# Designing a minibinder against a Dactylosporangium cupin

Target, a cupin from Dactylosporangium: MNVVRARAGTPGSPSWYHGVVWIEQHPGGPEPGGLLAFGAHFSPGSRTAWHRCHHEQVIRVLHGAGRVQRRGGQIQEIRADDLVVVPAGEWHWHGAAPGTALSVHTVREAGDPATATEWGAQVTDAEYLRPPISIFLPHRPVDRSPDLEPTW

Starting binder: MTKKEVVDKAVKILKKKGFEVTVMVIDDGERVFIFARSKSNPDLFAVVILPKSADSDDSDDGDKYAVLLADKDQRDESGVKYLNTYEEVLDLLQ

Co-folded model of the target and the binder:
Amino acid sequence: MNVVRARAGTPGSPSWYHGVVWIEQHPGGPEPGGLLAFGAHFSPGSRTAWHRCHHEQVIRVLHGAGRVQRRGGQIQEIRADDLVVVPAGEWHWHGAAPGTALSVHTVREAGDPATATEWGAQVTDAEYLRPPISIFLPHRPVDRSPDLEPTW
Amino acid sequence: MTKKEVVDKAVKILKKKGFEVTVMVIDDGERVFIFARSKSNPDLFAVVILPKSADSDDSDDGDKYAVLLADKDQRDESGVKYLNTYEEVLDLLQ
């Protein structure tokens, strides 16, 4: 058993992210067959490029609101306490809502760092700003920032 | 000075400089992120990350302020400044 303390992160690569994203990768990804866990903190409007992982990925929303989209699907909104399960090999992107920051924790099988993730094109503003699919929007302020103001 | 007071001062400076500012506070105030984007130049960003509380058992830069003032081409790790005090952060933001 090993307790890994939170550490200072780094900015996400501009090759893989649009906008400012802060990445906190926990050290010591285990040997083959082990799990990798990391935090990602997206500024409003920021997001990943299109990508796929060779292993199933679980994304837990810790705070804020965001957007996800699989290839061939529509944008779906996500918010605090949601869980996103991305199948192995599925092209997708995720990121913050236009006016709201997003904090997520991601877990997947570690795999070979050089080949575990395949990166595609950046997500354009036109793609990113398409209306999300939703049945109900009475309290879904995903395109505004005031509903995520901090409470102290 | 409290984390809230530091945040309020930093936000005031950034807004005066024409940034749209978002503050994210998680873990009951233990983790605080300030994201800012220039209204006139959407490729211009600022990030301020407050250190964890003084009681944190931290063996690296996690007990410092992290500050990035960058455009889209300078968003890598080399542009991050780690500062020990809020005064240094506020001076840098001026």

All structures and binding outcomes here are computed predictions, and none has been tested by experiment.

## The binder's sheet and a nearby loop

With Thr22Leu and Ala66Ser, the binder is expected to bind less tightly. Leu22 keeps the contact with target Pro44 and adds Thr100, Ser66 still rests on target Trp22, and binder Asp61 gains a salt bridge to target Arg7. These contacts do not explain the decline.

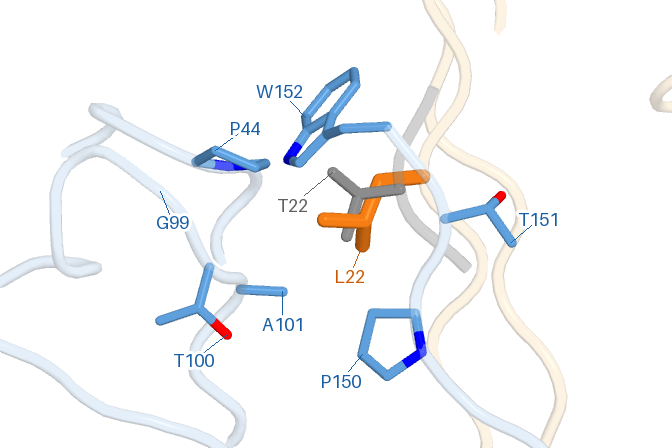
Thr22Leu near target Pro44 and Thr100, with the old side chain gray, the new one orange and target residues blue. Each close-up shows one of several predicted models, with close polar atoms joined by dashes; the text goes by what most predictions agree on, which may be fewer bonds.

The Phe35Lys, Arg75Glu mutant loses a great deal of predicted strength against the parent, the best design so far, and cannot be placed reliably on the target. In the parent, Phe35 lies against target His41, Phe42, Ser43 and Ala101, while Arg75 touches target Pro14 and hydrogen bonds to the Gly19 backbone. Burying a charge in place of the ring could be costly, as could the charge reversal.

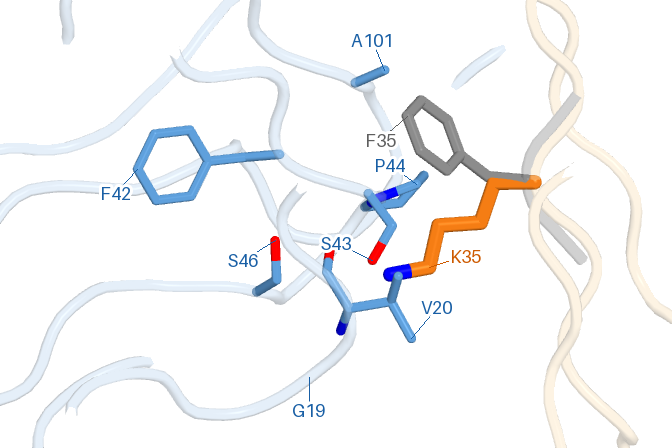
Phe35Lys, laid onto the parent's pose, near target Phe42, Ser43 and Ala101.

With Arg31Glu and Asp57Met, engagement with the target likely fades sharply. Binder Arg31 forms a salt bridge with target Glu24, so glutamate here turns attraction into probable repulsion. Binder position 57 has no lasting contact in either form.

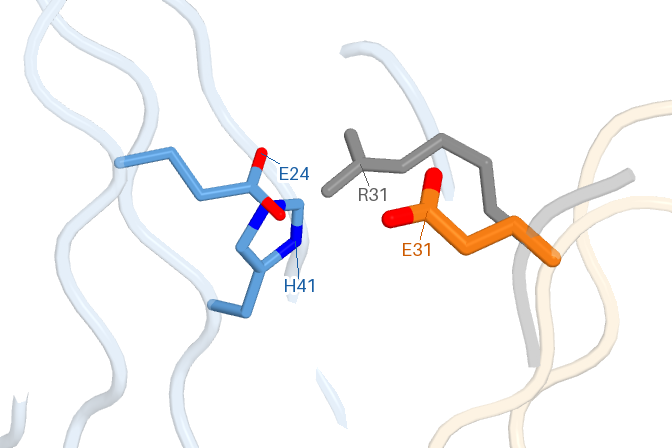
Arg31Glu beside target Glu24 and His41.

Predicted affinity improves with Ile26Leu and Ala66Gln. Leu26 keeps target His63 and adds Ser103. Gln66 stays on target Trp22, and its amide reaches the Gly9 backbone for a hydrogen bond that alanine's side chain cannot make. Binder Val47 and Leu68 also settle onto the tryptophan. Either substitution may be responsible, and both pass into the new parent.

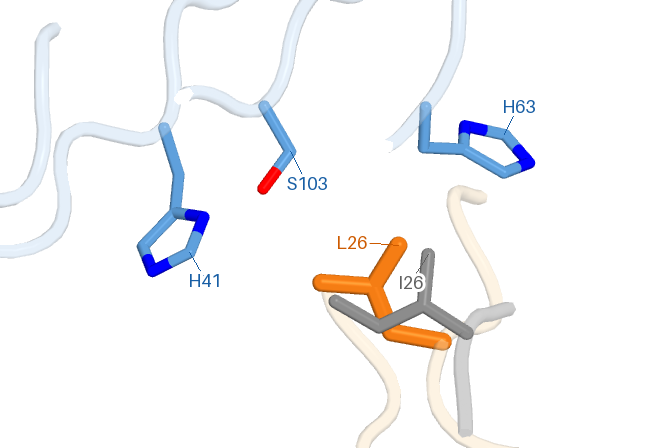
Ile26Leu near target His41, His63 and Ser103.

With Met24Phe and Leu26Phe, the binder is expected to bind far less tightly. Phe24 trades target His41 for Leu102, and Phe26 picks up His41. Binder Val25 gains a backbone hydrogen bond to target His63, but binder Arg31 loses its hydrogen bond to His41, and binder Phe35 and Val47 leave target Ala101 and Val20. The rings may be too bulky for the sheet to seat as before.

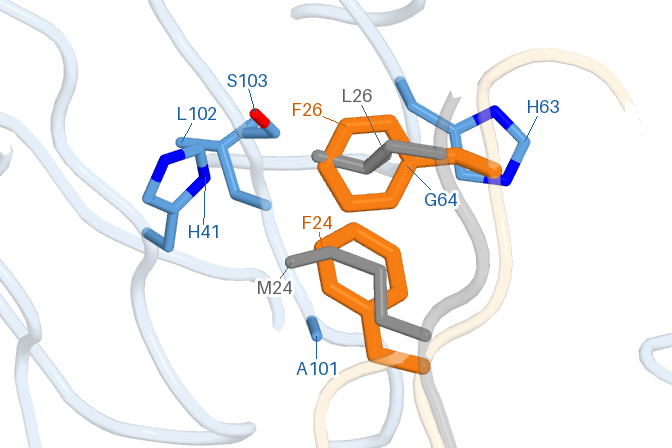
Met24Phe and Leu26Phe near target His41, His63, Leu102 and Ser103.

The interaction modelled for the Arg31Glu, Asp76Glu mutant is much weaker than the parent's. Binder position 76 only grazes target Pro11 either way. Glu31 gives up the salt bridge to target Glu24 and the hydrogen bond to His41, and binder Gln66 comes away from target Gly9 and Trp22. A similar drop with a different companion substitution points to Arg31Glu as the cause.

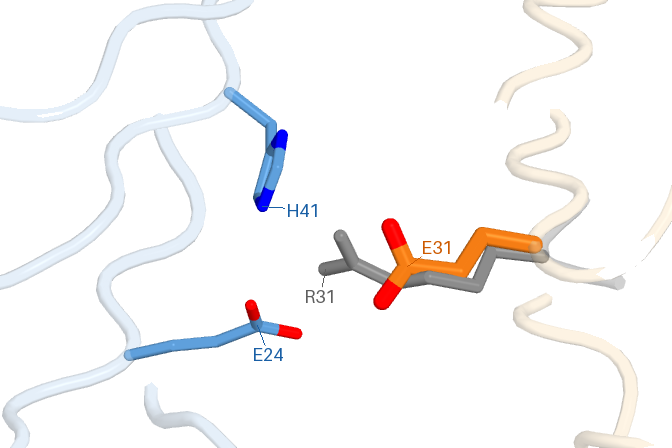
Arg31Glu near target Glu24 and His41.

The Phe33Leu, Asp76Met mutant's hold on the target likely loosens. Binder Phe33 spans target Trp22 and His41, whereas leucine reaches only His41. Met76 still just brushes target Pro11, and other contacts shift in both directions. The broad aromatic face is probably the better bridge between the target's rings.

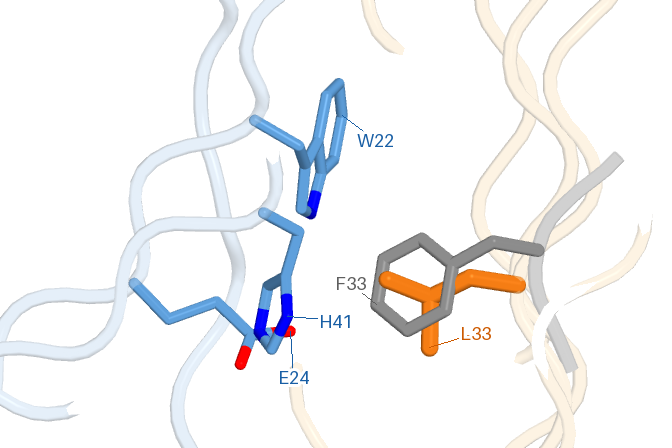
Phe33Leu among target Trp22, Glu24 and His41.

## Around the target's Trp22 and the loops before it

Predicted affinity rises with Phe45Tyr and Gly62Asp. Tyr45 covers target Gly19 as well as Val20, where the parent's phenylalanine meets only Val20. Asp62, replacing a glycine with no regular contact, lies against target Arg7 and hydrogen bonds to the Ala8 backbone. An acid plausibly suits this spot beside an arginine, though the two effects cannot be separated. This mutant becomes the parent.

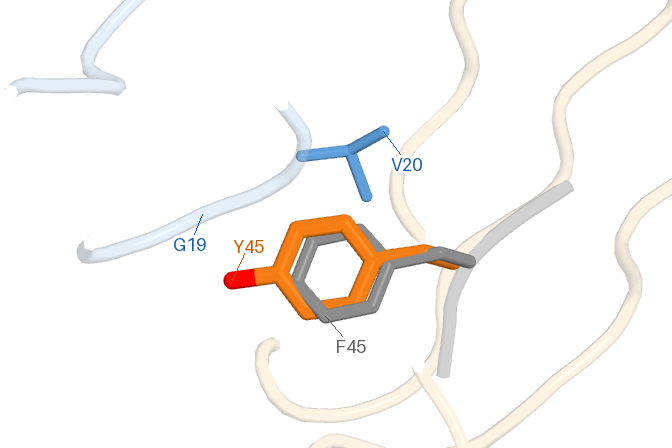
Phe45Tyr beside target Gly19 and Val20.

With Gln66Glu and Glu77Met, the binder is expected to bind much less tightly. Met77 keeps the contact with target Thr10. Glu66 still touches target Trp22 but loses glutamine's hydrogen bonds to it and to the Gly9 backbone, and binder Asp62 releases target Ala8. The shape at position 66 is nearly unchanged, so the added charge or the missing hydrogen bond donor may matter.

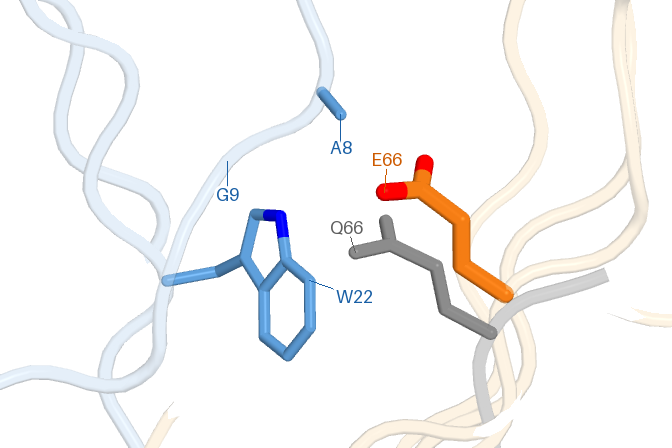
Gln66Glu near target Ala8, Gly9 and Trp22.

The Val47Ile, Ile49Leu mutant falls far below the parent in predicted strength. Both positions keep their partners: target Val20 and Trp22 for position 47, and Trp22 for 49. Further off, binder Arg31 loses its bond to target His41, and binder Phe35 leaves target Phe42 and Pro44. Small changes of shape here may shift the whole sheet.

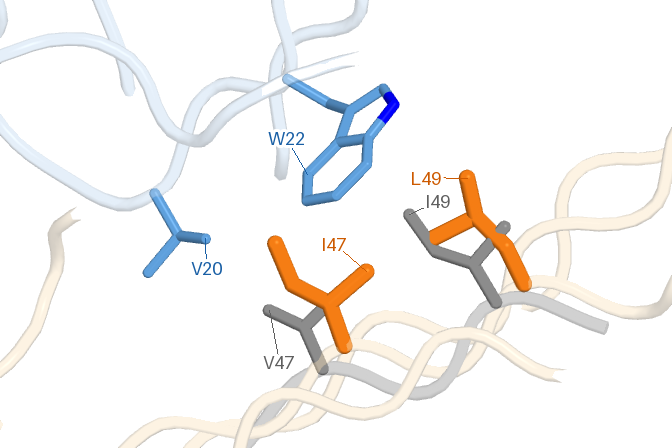
Val47Ile and Ile49Leu near target Val20 and Trp22.

With Gln66Leu and Arg75Gln, engagement likely fades steeply. Leu66 has no polar group for the bonds to target Gly9 and Trp22, and hardly meets the tryptophan at all. Gln75 only skims target Pro11 and Pro14, losing arginine's packing and its bond to the Gly19 backbone. Either loss could account for the result.

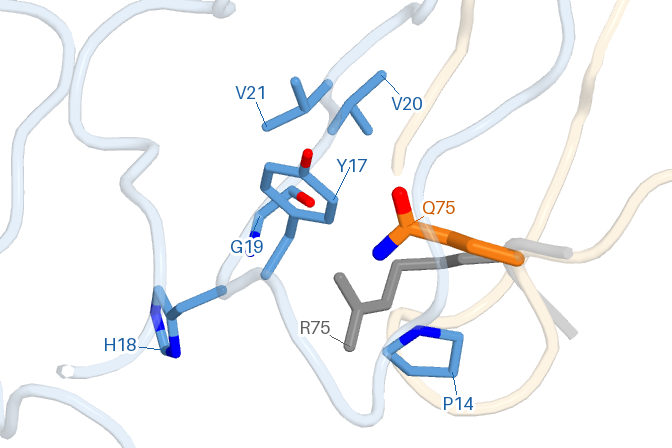
Arg75Gln near target Pro14, Gly19 and Val20.

Predicted affinity is severely compromised by Lys4Arg and Val47Ile. Position 4, in the binder's helix, has no persistent contact as either residue. Ile47 still touches target Val20 and Trp22, but binder Arg31 and Phe35 lose the same contacts as in the earlier Val47Ile mutant. The repetition suggests that there is no room for the extra carbon.

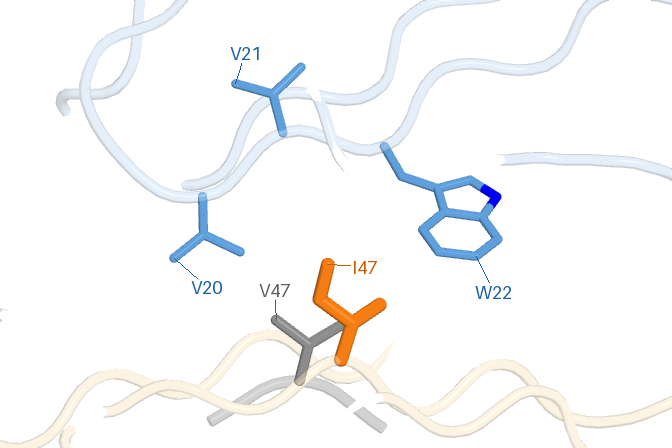
Val47Ile near target Val20, Val21 and Trp22.

With Glu77Asp and Val80Thr, the binder is expected to bind far more weakly. The shorter Asp77 no longer reaches target Thr10. Thr80 keeps target Trp22 but loses Pro11, perhaps because a hydroxyl suits this nonpolar patch less than a methyl does. Binder Gln66 also loses its bond to target Gly9.

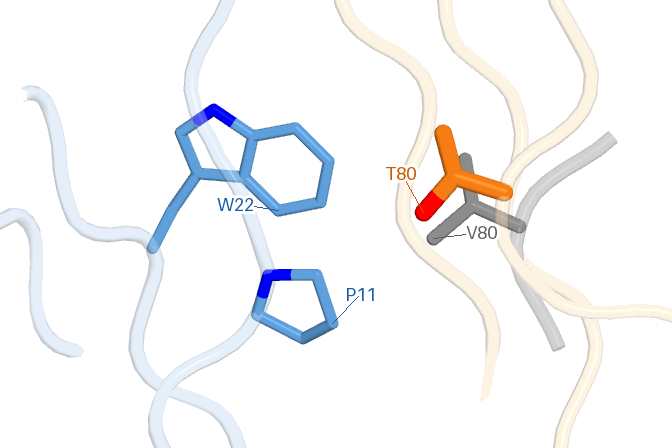
Val80Thr near target Pro11 and Trp22.

The Gln66Met, Lys72Ile mutant loses much of the parent's predicted strength. Ile72 meets target Gly19, where lysine only grazes Pro14. Met66 touches target Ala8 and Trp22 but makes neither of glutamine's hydrogen bonds, and binder Asp62 loses its bond to Ala8. Packing alone seems not to replace the amide.

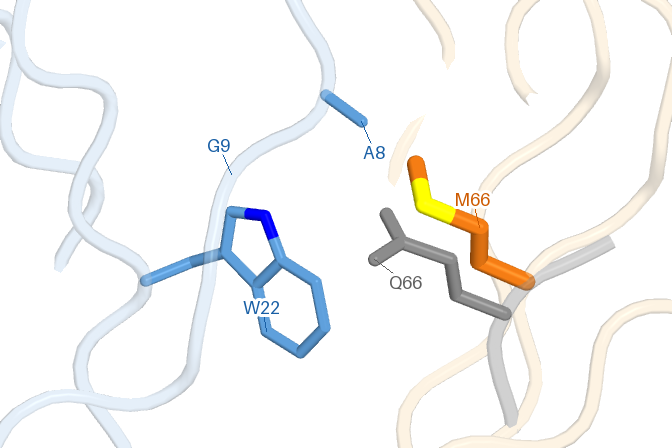
Gln66Met near target Ala8, Gly9 and Trp22.

With Asp61Glu and Arg75Ile, engagement likely intensifies. Binder position 61 only brushes target Ala8 before and after. Ile75 gives up target Pro14 and the hydrogen bond to Gly19, but nestles against Pro11, Gly19 and Val20, and binder Phe35 gains Val20 too. Nonpolar packing may more than repay the lost bond, which would fit the poorer showing of the glutamate and glutamine mutants. Both substitutions join the parent.

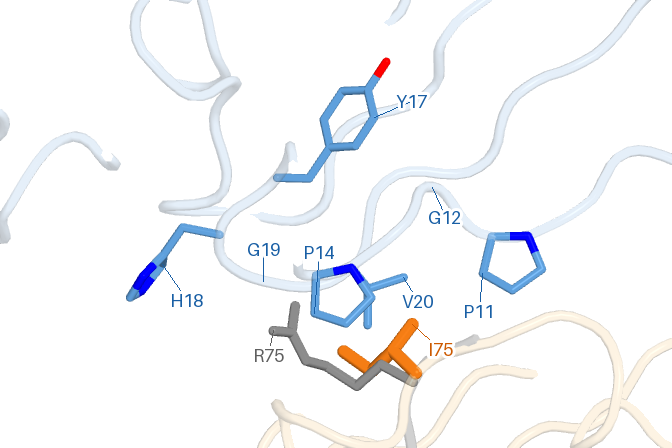
Arg75Ile near target Pro11, Gly19 and Val20.

## The first strand and the binder's periphery

Predicted affinity drops sharply with Thr22Ile and Arg31His. Ile22 touches target Pro44 just as threonine does. The shorter, mostly neutral His31 scarcely reaches target Glu24 and makes no bond to His41, while binder Met24 and Gln66 lose packing on target His41 and Trp22. As with Arg31Glu, losing the arginine is the likelier cause.

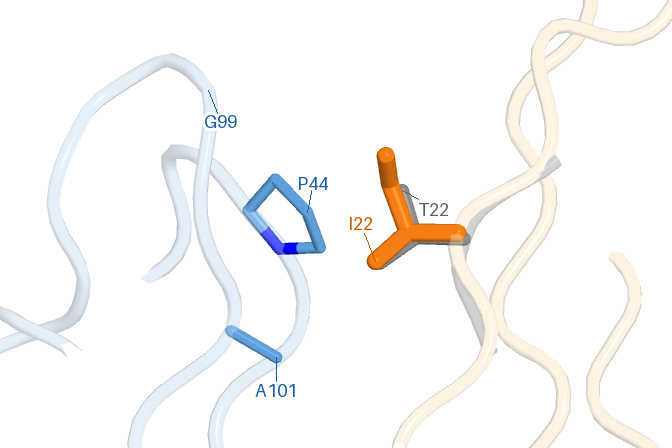
Thr22Ile near target Pro44, Gly99 and Ala101.

With Ala54Asp and Asp63Ile, the binder is expected to bind about as tightly, and the parent stays. Neither binder loop position holds a contact before or after. Binder Asp62 leaves target Arg7 and Ala8, and binder Ile75 leaves target Val20, so these contacts may be dispensable.

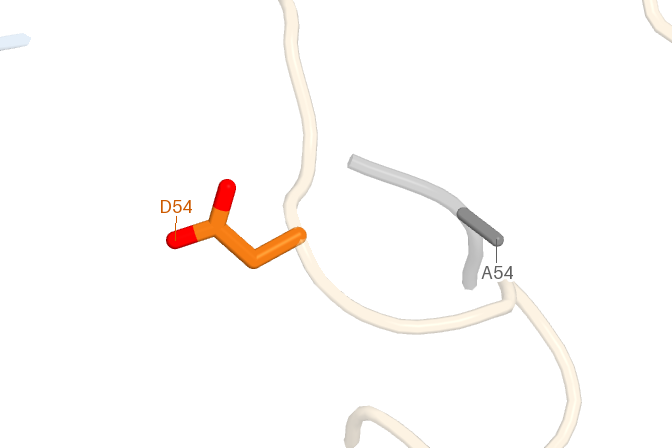
Ala54Asp, with the old binder laid onto the new pose and no target residue close enough to draw.

The Thr22Tyr, Ile49Val mutant roughly keeps the parent's predicted strength and is not carried forward. Tyr22 extends from target Pro44 to Thr100 and Ala101, the smaller Val49 still touches target Trp22, and binder Phe35 loses target Phe42. The substitutions may each be neutral, or they may offset one another.

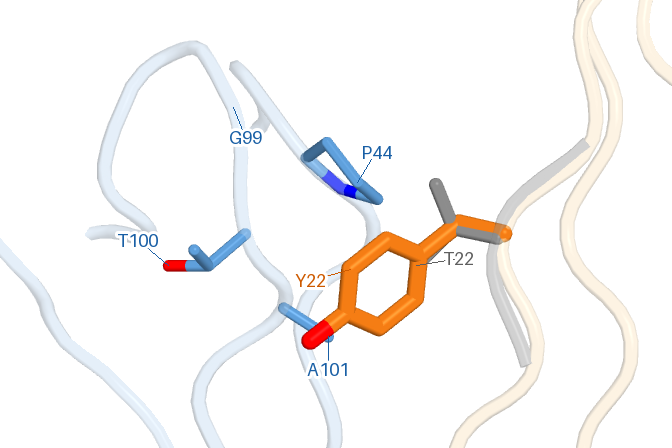
Thr22Tyr near target Pro44, Thr100 and Ala101.

## What the target wants from a binder

The best design is the Asp61Glu, Arg75Ile mutant, which also carries Ile26Leu, Ala66Gln, Phe45Tyr and Gly62Asp. It has a confidently modelled interface and is predicted to bind far better than the starting binder.

Its sequence is: MTKKEVVDKAVKILKKKGFEVTVMVLDDGERVFIFARSKSNPDLYAVVILPKSADSDDSDEDDKYQVLLADKDQIDESGVKYLNTYEEVLDLLQ

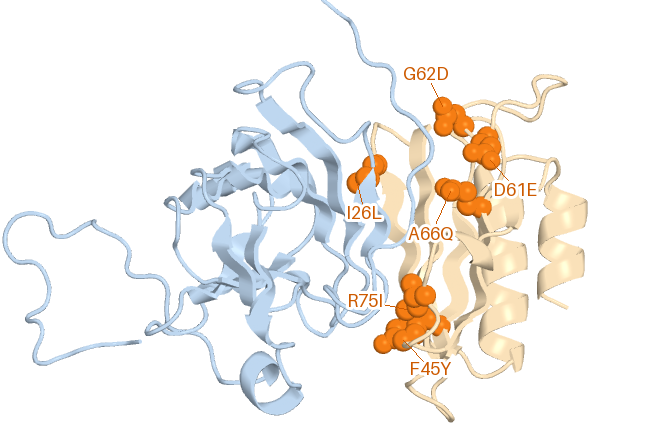
The final complex, with the target pale blue, the binder pale orange and side chains that differ from the start as orange spheres.

The predictions favor a closely fitted, mostly nonpolar sheet over target Val20, Trp22 and His41. On the binder, that means aromatic Phe33 and Phe35, a small valine at 47, isoleucine or perhaps valine at 49, and Met24 and Leu26 against target His63 and Ser103. Binder Tyr45, Ile75 and Val80 extend this surface over target Pro11, Gly19 and Val20.

They also favor two polar anchors on the binder: Arg31, long and positive, for target Glu24 and His41, and Gln66, a neutral amide, for target Trp22 and the Gly9 backbone. Binder Asp62 and Glu77 meet the target loop from Arg7 to Thr10, with less certain benefit. Since every substitution is tested in a pair, all these single-position preferences are inferences.

The predictions argue against replacing either anchor, enlarging binder position 47, placing rings at both 24 and 26, or swapping Phe33 for leucine or Phe35 for lysine. They are also unfavorable to glutamate or glutamine at 75 and threonine at 80. Extra contacts, as at binder position 22, are no guarantee of better predicted binding.